Fitting a nanobody to a pimeloyl-ACP methyl ester carboxylesterase

How do you grip a surface that mixes oily and polar chemistry? Our site, on pimeloyl-ACP methyl ester carboxylesterase from Actinomycetota, sets flexible methionines and aromatic rings among acidic side chains and exposed backbone. A binder must cover the greasy parts without stranding polar groups away from water. Every structure and verdict on binding here is computed, and none is measured.

The target sequence is: MSESTIVTTTEGYAPVNGLQMYWRSYGEGGTPLVVVHGGFGLVDTWGGLLEELAERRQVIAVELQGHGRTADIDRPFARESFGDDLGALIEHLGLEQVDLFGYSLGAVASLRAAIQHPDRIRKLVLVSTVYKSDGFFPEVREAMAQVGSGGFEMMRHSPAYAAYAAVAPDVDAFPALMDRTGDLLRQPYDWTEEVRALRPPTLLVYADADSVPPSHIAEFFALIGGGLRDANWDGSLRPASRLAVLPGRTHYDITASPLLVPTVVDFLDS

The starting nanobody is: QVQLQESGGGLVQAGGSLRLSCAASGSISSNILMGWYRQAPGKQREFVAISQGDYLNYAGSVKGRFTISRDNAKNTVYLQMNSLEPEDTAVYYCNVNIFGVDYWGQGTQVTVSA

The predicted pose of the binder on its target:
Amino acid sequence: MSESTIVTTTEGYAPVNGLQMYWRSYGEGGTPLVVVHGGFGLVDTWGGLLEELAERRQVIAVELQGHGRTADIDRPFARESFGDDLGALIEHLGLEQVDLFGYSLGAVASLRAAIQHPDRIRKLVLVSTVYKSDGFFPEVREAMAQVGSGGFEMMRHSPAYAAYAAVAPDVDAFPALMDRTGDLLRQPYDWTEEVRALRPPTLLVYADADSVPPSHIAEFFALIGGGLRDANWDGSLRPASRLAVLPGRTHYDITASPLLVPTVVDFLDS
Amino acid sequence: QVQLQESGGGLVQAGGSLRLSCAASGSISSNILMGWYRQAPGKQREFVAISQGDYLNYAGSVKGRFTISRDNAKNTVYLQMNSLEPEDTAVYYCNVNIFGVDYWGQGTQVTVSA
Repeated sequence: MSESTIVTTTEGYAPVNGLQMYWRSYGEGGTPLVVVHGGFGLVDTWGGLLEELAERRQVIAVELQGHGRTADIDRPFARESFGDDLGALIEHLGLEQVDLFGYSLGAVASLRAAIQHPDRIRKLVLVSTVYKSDGFFPEVREAMAQVGSGGFEMMRHSPAYAAYAAVAPDVDAFPALMDRTGDLLRQPYDWTEEVRALRPPTLLVYADADSVPPSHIAEFFALIGGGLRDANWDGSLRPASRLAVLPGRTHYDITASPLLVPTVVDFLDS
Repeated sequence: QVQLQESGGGLVQAGGSLRLSCAASGSISSNILMGWYRQAPGKQREFVAISQGDYLNYAGSVKGRFTISRDNAKNTVYLQMNSLEPEDTAVYYCNVNIFGVDYWGQGTQVTVSA
């Protein structure tokens, strides 16, 4: 039996932009870290990662529109809306400034939040995402374009659906979640100039076999001020932003890497 | 762009065993949803088994008799079918689900004689 440290948990729903947005808080202290799941995810999807992060700070995990416990509303999915939802949640919780950590779709939402609400975000962590939709491998973009309820027959037997069905206010809404996610994924974007102007120090994290080519990763890091020059012997020219590529991982299992939490914590505490 | 090819079907007597294979083209990570469905004559396609990473799930009618497994290096999923019954007679379809998009094979016939 591992020796347990009791991690205080609280939870609630935040009325933000027409949503009742579910959140769950772990631990206390430090700058609060808001954690945003990937497509078809929810708070429970993270497993022990949230408690591990919470050893050193308050962690607030959220559920995006239509995911998990957050009921959908009559508003199309839009990356900018997800960004505003996160900004409104931060304000609802009475927080002046947070760190923000997003994975995949949650990283897209987190990037929008940092672009739209830069004063609310102290440090930004983006796991497995792109600054423009053409940044993914072509076969990934093609697959993303096909996302929709046509895939529900297999998805209904998956662990993602099982987790959703255990907590969702309307279990029958999962096919609609798939369709709305697909609609979002088909919308092209290019945030080159907005990312070039990004103010919070940012950590980019990728798997070495991610869905994103290394050339795009290098371009993204350059846009946020990284890799532009030698940092000097004493590190005096090192940018505030960082890049990590975790070995032996893919887009789909990077959150299981034992290197992820230490890498993130080192950045957040720097 | 994923193409799936099933093999291993055939005729077997009740109580026998068969092993189905499904090879996927392209690069498929170990954490991709892969599985098996079947369709008996005059019936709707039904779920048999699914694998994603360490997660396994089975239809109640096959639990204890069928075992799904994967060889991720070969992008292949297997269905070991033991203690076959005539009710298992069906076309068995391989499935891969990527980002909620299903890719289906063409199916392989399994016939279990009394």

Numbering runs sequentially along each chain, with no antibody scheme. Every edit is to the nanobody, and each design is compared with its parent, the best so far.

1. We begin with four edits: serine 29 to asparagine, leucine 33 to phenylalanine, asparagine 95 to glycine and valine 101 to aspartate. On the target, the serine touches Thr250, the leucine Met154, Met155 and Ser158, the asparagine Met154, and the valine Gln146 and Val147. Predicted binding is reduced, and we keep the parent. No reliable pose emerges, and we cannot assign blame among the four.

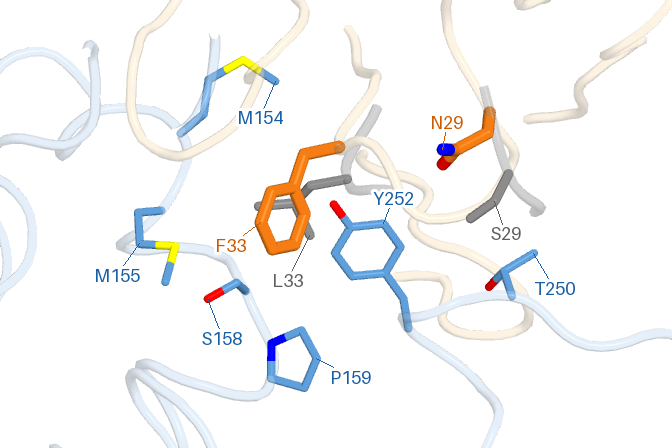
Leucine 33 to phenylalanine and serine 29 to asparagine near target Met154 and Thr250, with old side chains gray, new ones orange and target residues blue. Throughout, dashed lines are the polar contacts of just the one model drawn; the text follows the consensus of the predictions, so the two can differ.

2. Next comes tyrosine 55 to lysine, in CDR2, where the ring rests on target Ser158 and Pro159. This is expected to hurt, so the tyrosine stays. The complex cannot be placed with confidence. Proline stacks well against aromatic rings, and a flexible, charged chain is probably a poor substitute.

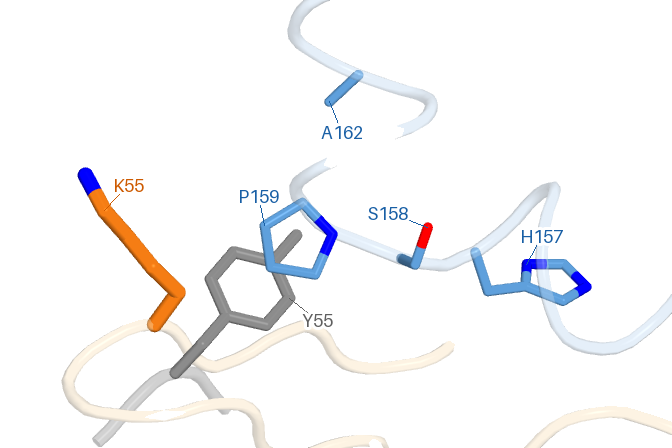
Tyrosine 55 to lysine beside target Ser158 and Pro159.

3. In CDR3 we change phenylalanine 99 to tryptophan. The phenyl ring lies against target Met144, Val147 and Tyr252. The modelled interface improves, giving us a new parent. Tryptophan packs against target His251 and Tyr252, while the binder's Ile98 reaches Tyr252 and its Ser29 hydrogen-bonds to target Asp253. The broader ring may fill this hollow more fully.

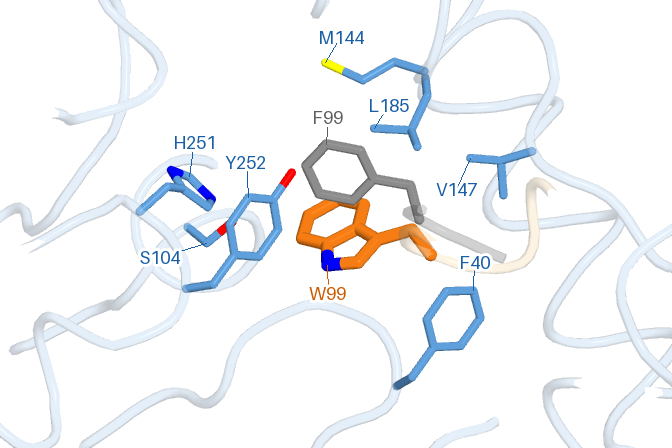
Phenylalanine 99 to tryptophan among target Met144, Val147, His251 and Tyr252.

4. Now take isoleucine 50 to phenylalanine, at a CDR2 position touching target Met154 and His157. The design is predicted to bind far more weakly and is dropped. With no trustworthy pose, we can only suspect that the ring fits badly among this parent's other side chains.

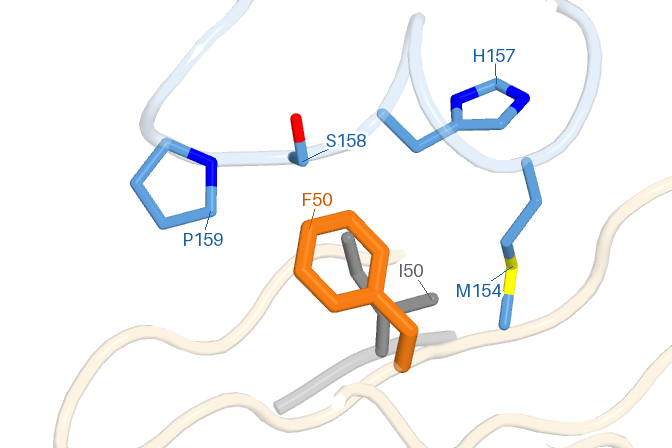
Isoleucine 50 to phenylalanine near target Met154 and His157.

5. Methionine 34 to alanine shortens a CDR1 residue that only grazes target Met154. Predicted binding is essentially unchanged, and the parent stands. Alanine grazes the same residue, suggesting that this side chain contributes little to the interface.

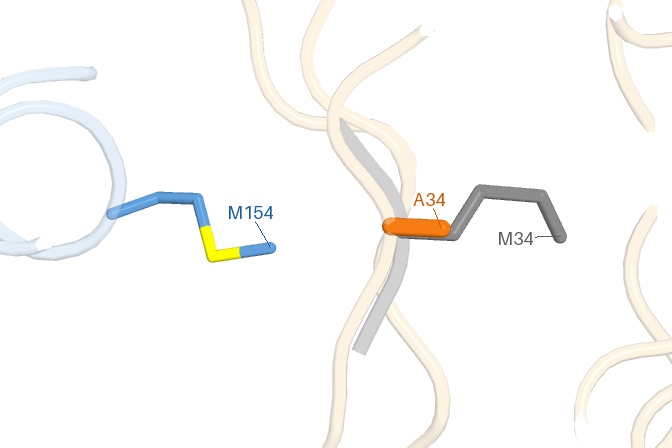
Methionine 34 to alanine beside target Met154.

6. We return to leucine 33 to phenylalanine, this time alone. The CDR1 leucine sits against target Met154 and Ser158. The modelled interface deteriorates sharply, so we keep leucine. No convincing pose is found; perhaps a rigid ring is too bulky for this space.

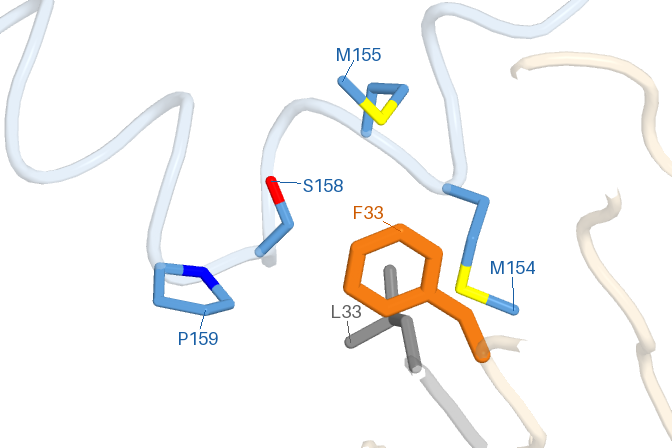
Leucine 33 to phenylalanine near target Met154 and Ser158.

7. Tyrosine 55 to phenylalanine removes the hydroxyl from the ring lying on target Ser158 and Pro159. Predicted binding holds about level, and the edit is not adopted. Both contacts survive. Set beside the lysine result, this suggests that the ring matters and the hydroxyl is dispensable.

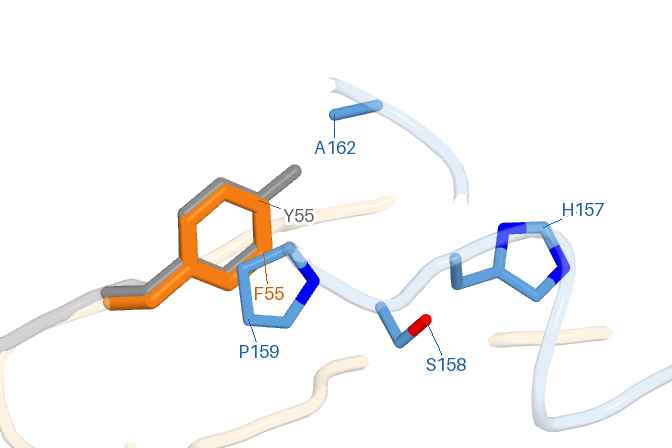
Tyrosine 55 to phenylalanine against target Ser158 and Pro159.

8. Consider aspartate 102 to threonine, in CDR3, where the acid brushes target Gly150, Gly151 and Met154. This is predicted to boost binding, and we carry it forward. Threonine itself makes only light contact, but the binder's Tyr37 gains a hydrogen bond to target Glu153 and its Asn97 regains target Met155. Removing a charge beside a methionine may let the neighbours settle closer.

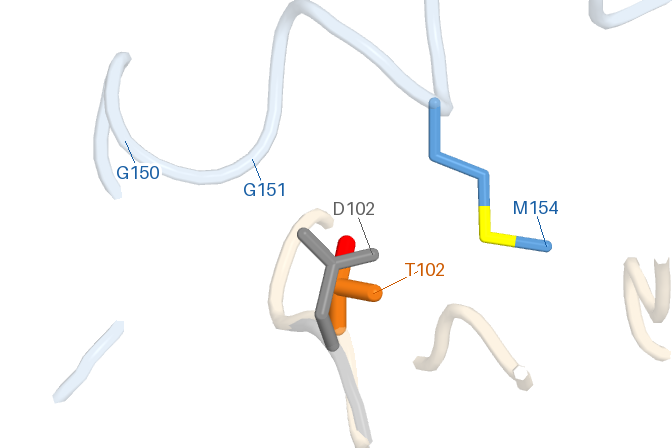
Aspartate 102 to threonine near target Gly150, Gly151 and Met154.

9. Here we pair asparagine 31 to aspartate with tryptophan 99 to phenylalanine. The CDR1 asparagine hydrogen-bonds to the backbone of target Tyr252 and touches Asp253. The tryptophan meets target Leu185, His251 and Tyr252, with a hydrogen bond to the last. Predicted binding barely moves, and the parent remains. Both hydrogen bonds go, and the new aspartate sits near the like charge of target Asp253, although phenylalanine keeps Leu185 and Tyr252. These contacts do not explain the even result.

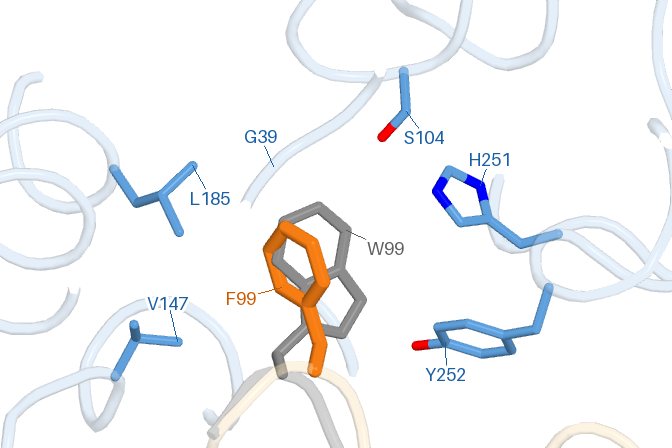
Tryptophan 99 to phenylalanine near target Leu185, His251 and Tyr252.

10. Tyrosine 103 to proline alters the end of CDR3, which just skims target Ala143. The edit is predicted to diminish binding greatly and is discarded. Proline finds no lasting contact, and the binder's Tyr37 loses a hydrogen bond to target Glu153. Since proline restricts the backbone and lacks an amide hydrogen, it may distort the loop's base.

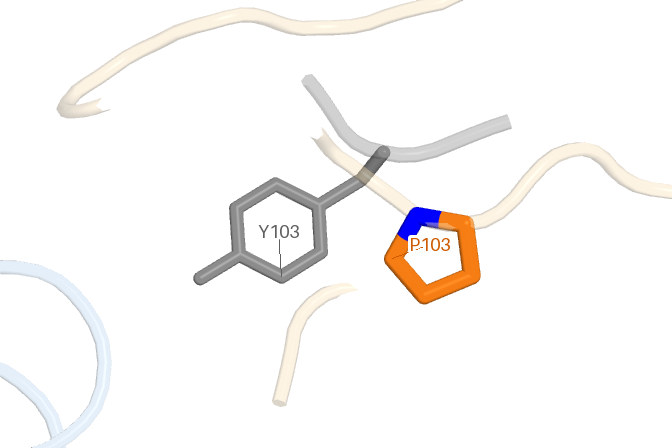
Tyrosine 103 to proline, with the old binder laid onto the new pose and no target residue close enough to draw.

11. This design combines asparagine 31 to glycine, isoleucine 50 to phenylalanine, tyrosine 55 to phenylalanine and glycine 100 to alanine. On the target, the asparagine holds Tyr252 and Asp253, the isoleucine His157, and the tyrosine Ser158 and Pro159, while the glycine lightly touches the area around Gly151. The combination is predicted to bind more tightly and becomes the parent. The binder's Phe50 spans target Met154 and His157, Phe55 adds target Ala162, and Ala100 packs on target Gln146 and Val147; Gly31 makes only slight contact. Wider nonpolar packing is a plausible reason, though no single edit can take the credit. Notice that Phe50 was costly alone, so its effect seems to depend on its surroundings.

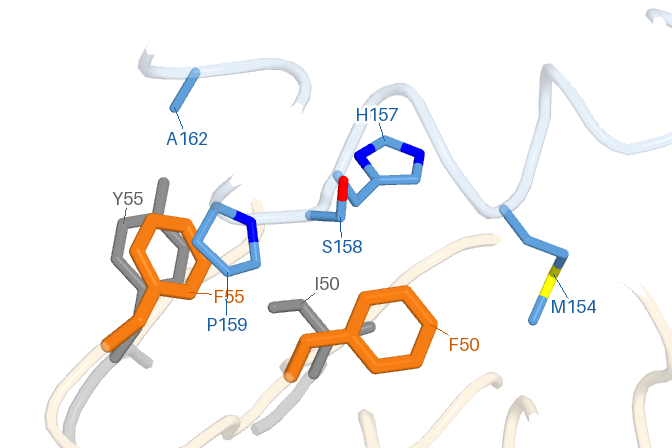
Tyrosine 55 to phenylalanine and isoleucine 50 to phenylalanine along target Met154, His157, Pro159 and Ala162.

12. Now we make serine 29 to tyrosine, serine 30 to threonine, glycine 31 to asparagine and phenylalanine 55 to isoleucine. The binder's Ser29 hydrogen-bonds to target Thr250 and Asp253, its next two residues skim Asp253, and its Phe55 covers target Ser158, Pro159 and Ala162. Predicted binding is much reduced, and none of these edits is kept. The pose is uncertain. Losing the small hydrogen-bonding serine or the flat ring could each be responsible.

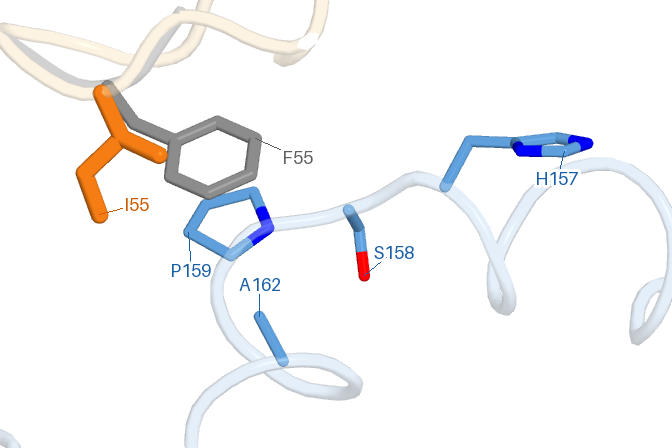
Phenylalanine 55 to isoleucine near target Ser158, Pro159 and Ala162, with the variant laid onto the earlier design's pose.

13. Our next edits are isoleucine 32 to leucine, leucine 33 to histidine, phenylalanine 55 to serine and tryptophan 99 to glycine. In that order, the old residues touch target Tyr252, Ser158, the Pro159 patch, and the hollow lined by Ala143, Met144, Leu185 and Tyr252. The set is expected to hurt badly, leaving the parent in place. No dependable pose results. Removing two aromatic rings probably strips away much of the packing, although the four edits cannot be separated.

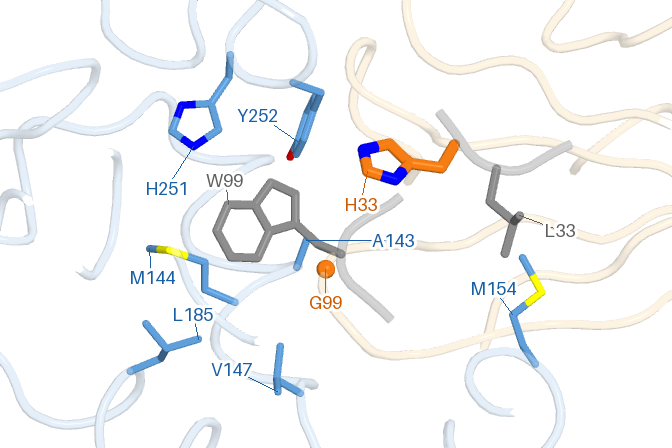
Tryptophan 99 to glycine and leucine 33 to histidine near target Met144, Met154, Leu185 and Tyr252.

14. We try glycine 31 to leucine, isoleucine 32 to valine, phenylalanine 55 to tyrosine and threonine 102 to aspartate. On the target, the glycine grazes Tyr252 and Asp253, the isoleucine packs on Tyr252, the phenylalanine on the Pro159 patch, and the threonine on Met154. The modelled interface deteriorates severely, and we set the design aside. The pose shifts: the binder's Leu31 presses on target Tyr252 and Asp253, Val32 loses steady contact, and Ser29 loses its hydrogen bonds. Tyr55 retains only target Pro159, and Asp102 moves to target Gly151. Added bulk at position 31 may displace CDR1, but any of the edits could contribute.

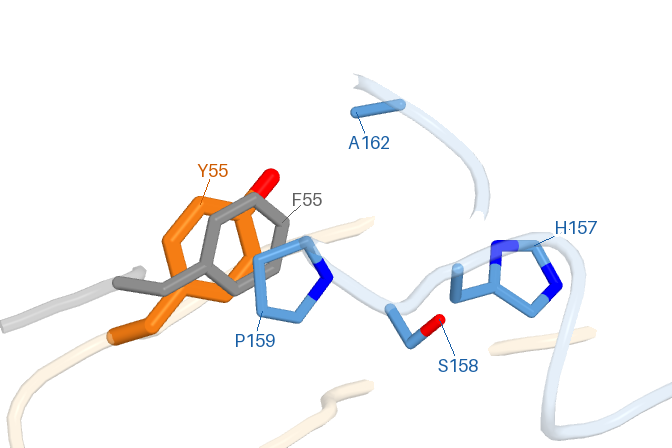
Phenylalanine 55 to tyrosine beside target Ser158, Pro159 and Ala162.

15. Serine 30 to aspartate comes with asparagine 95 to leucine. The CDR1 serine is in faint contact with target Asp253, as the CDR3 asparagine is with target Met154. Predicted binding is improved, and both edits go forward. Leucine now packs against Met154, and the binder's Ile98 returns to target Tyr252, while Asp30 stays peripheral. A hydrocarbon chain plausibly suits methionine better than an amide does, but neither edit is tested alone.

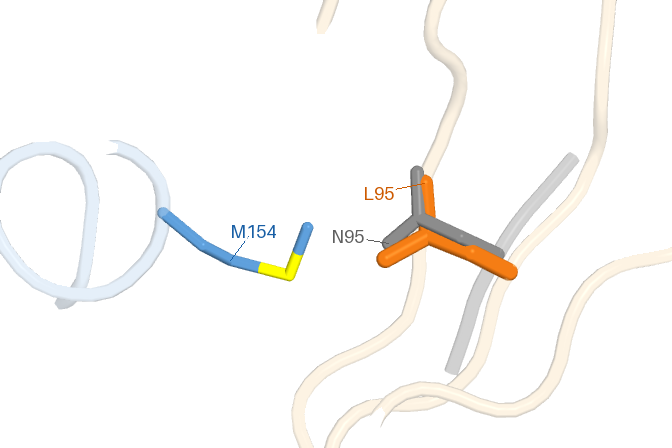
Asparagine 95 to leucine beside target Met154.

16. Leucine 33 to serine changes a residue that now packs only on target Ser158. The design is predicted to bind much more weakly, so leucine is retained. Serine makes no steady contact, and the binder's Phe50 picks up target Ser158 and Pro159. With phenylalanine also faring poorly at position 33, this space seems to suit a medium-sized aliphatic chain.

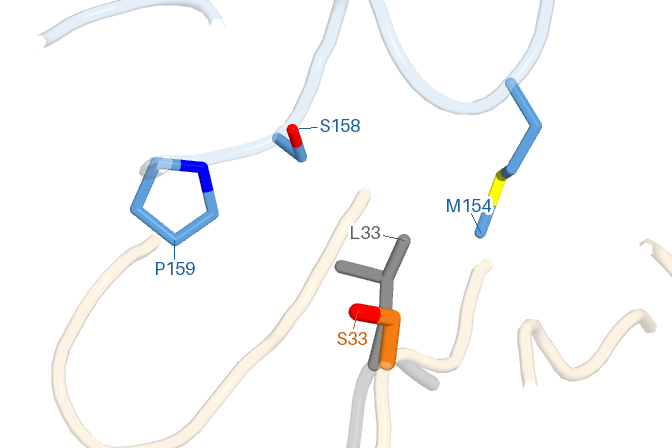
Leucine 33 to serine near target Met154, Ser158 and Pro159.

The best overall is design 15, which carries the edits of designs 3, 8, 11 and 15. It has a confidently modelled interface and is predicted to bind far more tightly than the starting nanobody.

Its sequence is: QVQLQESGGGLVQAGGSLRLSCAASGSISDGILMGWYRQAPGKQREFVAFSQGDFLNYAGSVKGRFTISRDNAKNTVYLQMNSLEPEDTAVYYCLVNIWAVTYWGQGTQVTVSA

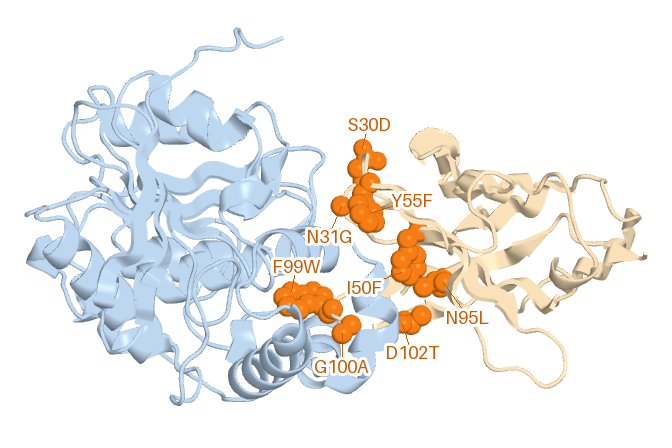
The final complex, with the target pale blue, the binder pale orange and side chains that differ from the start as orange spheres.

So what does this target want? The predictions favor an aromatic residue at binder position 99, in the hollow around target Met144, Leu185 and Tyr252, with tryptophan preferred in the one isolated comparison. They favor another ring at 55, over target Pro159, and leucine at 33, against target Ser158. Target Met154 is best covered by uncharged side chains, here the binder's Tyr37, Phe50, Leu95, Asn97, Thr102 and Trp104, although Phe50 is accepted only alongside other edits. At the edges, the binder's Ile32 packs on target Tyr252, while Ser29 and Asn57 hydrogen-bond to target Asp253 and the His157 backbone.

The predictions argue against lysine at 55, aspartate at 102, proline at 103, and either a bulky ring or a small polar residue at 33. Less certainly, they favor keeping positions 29 and 31 small.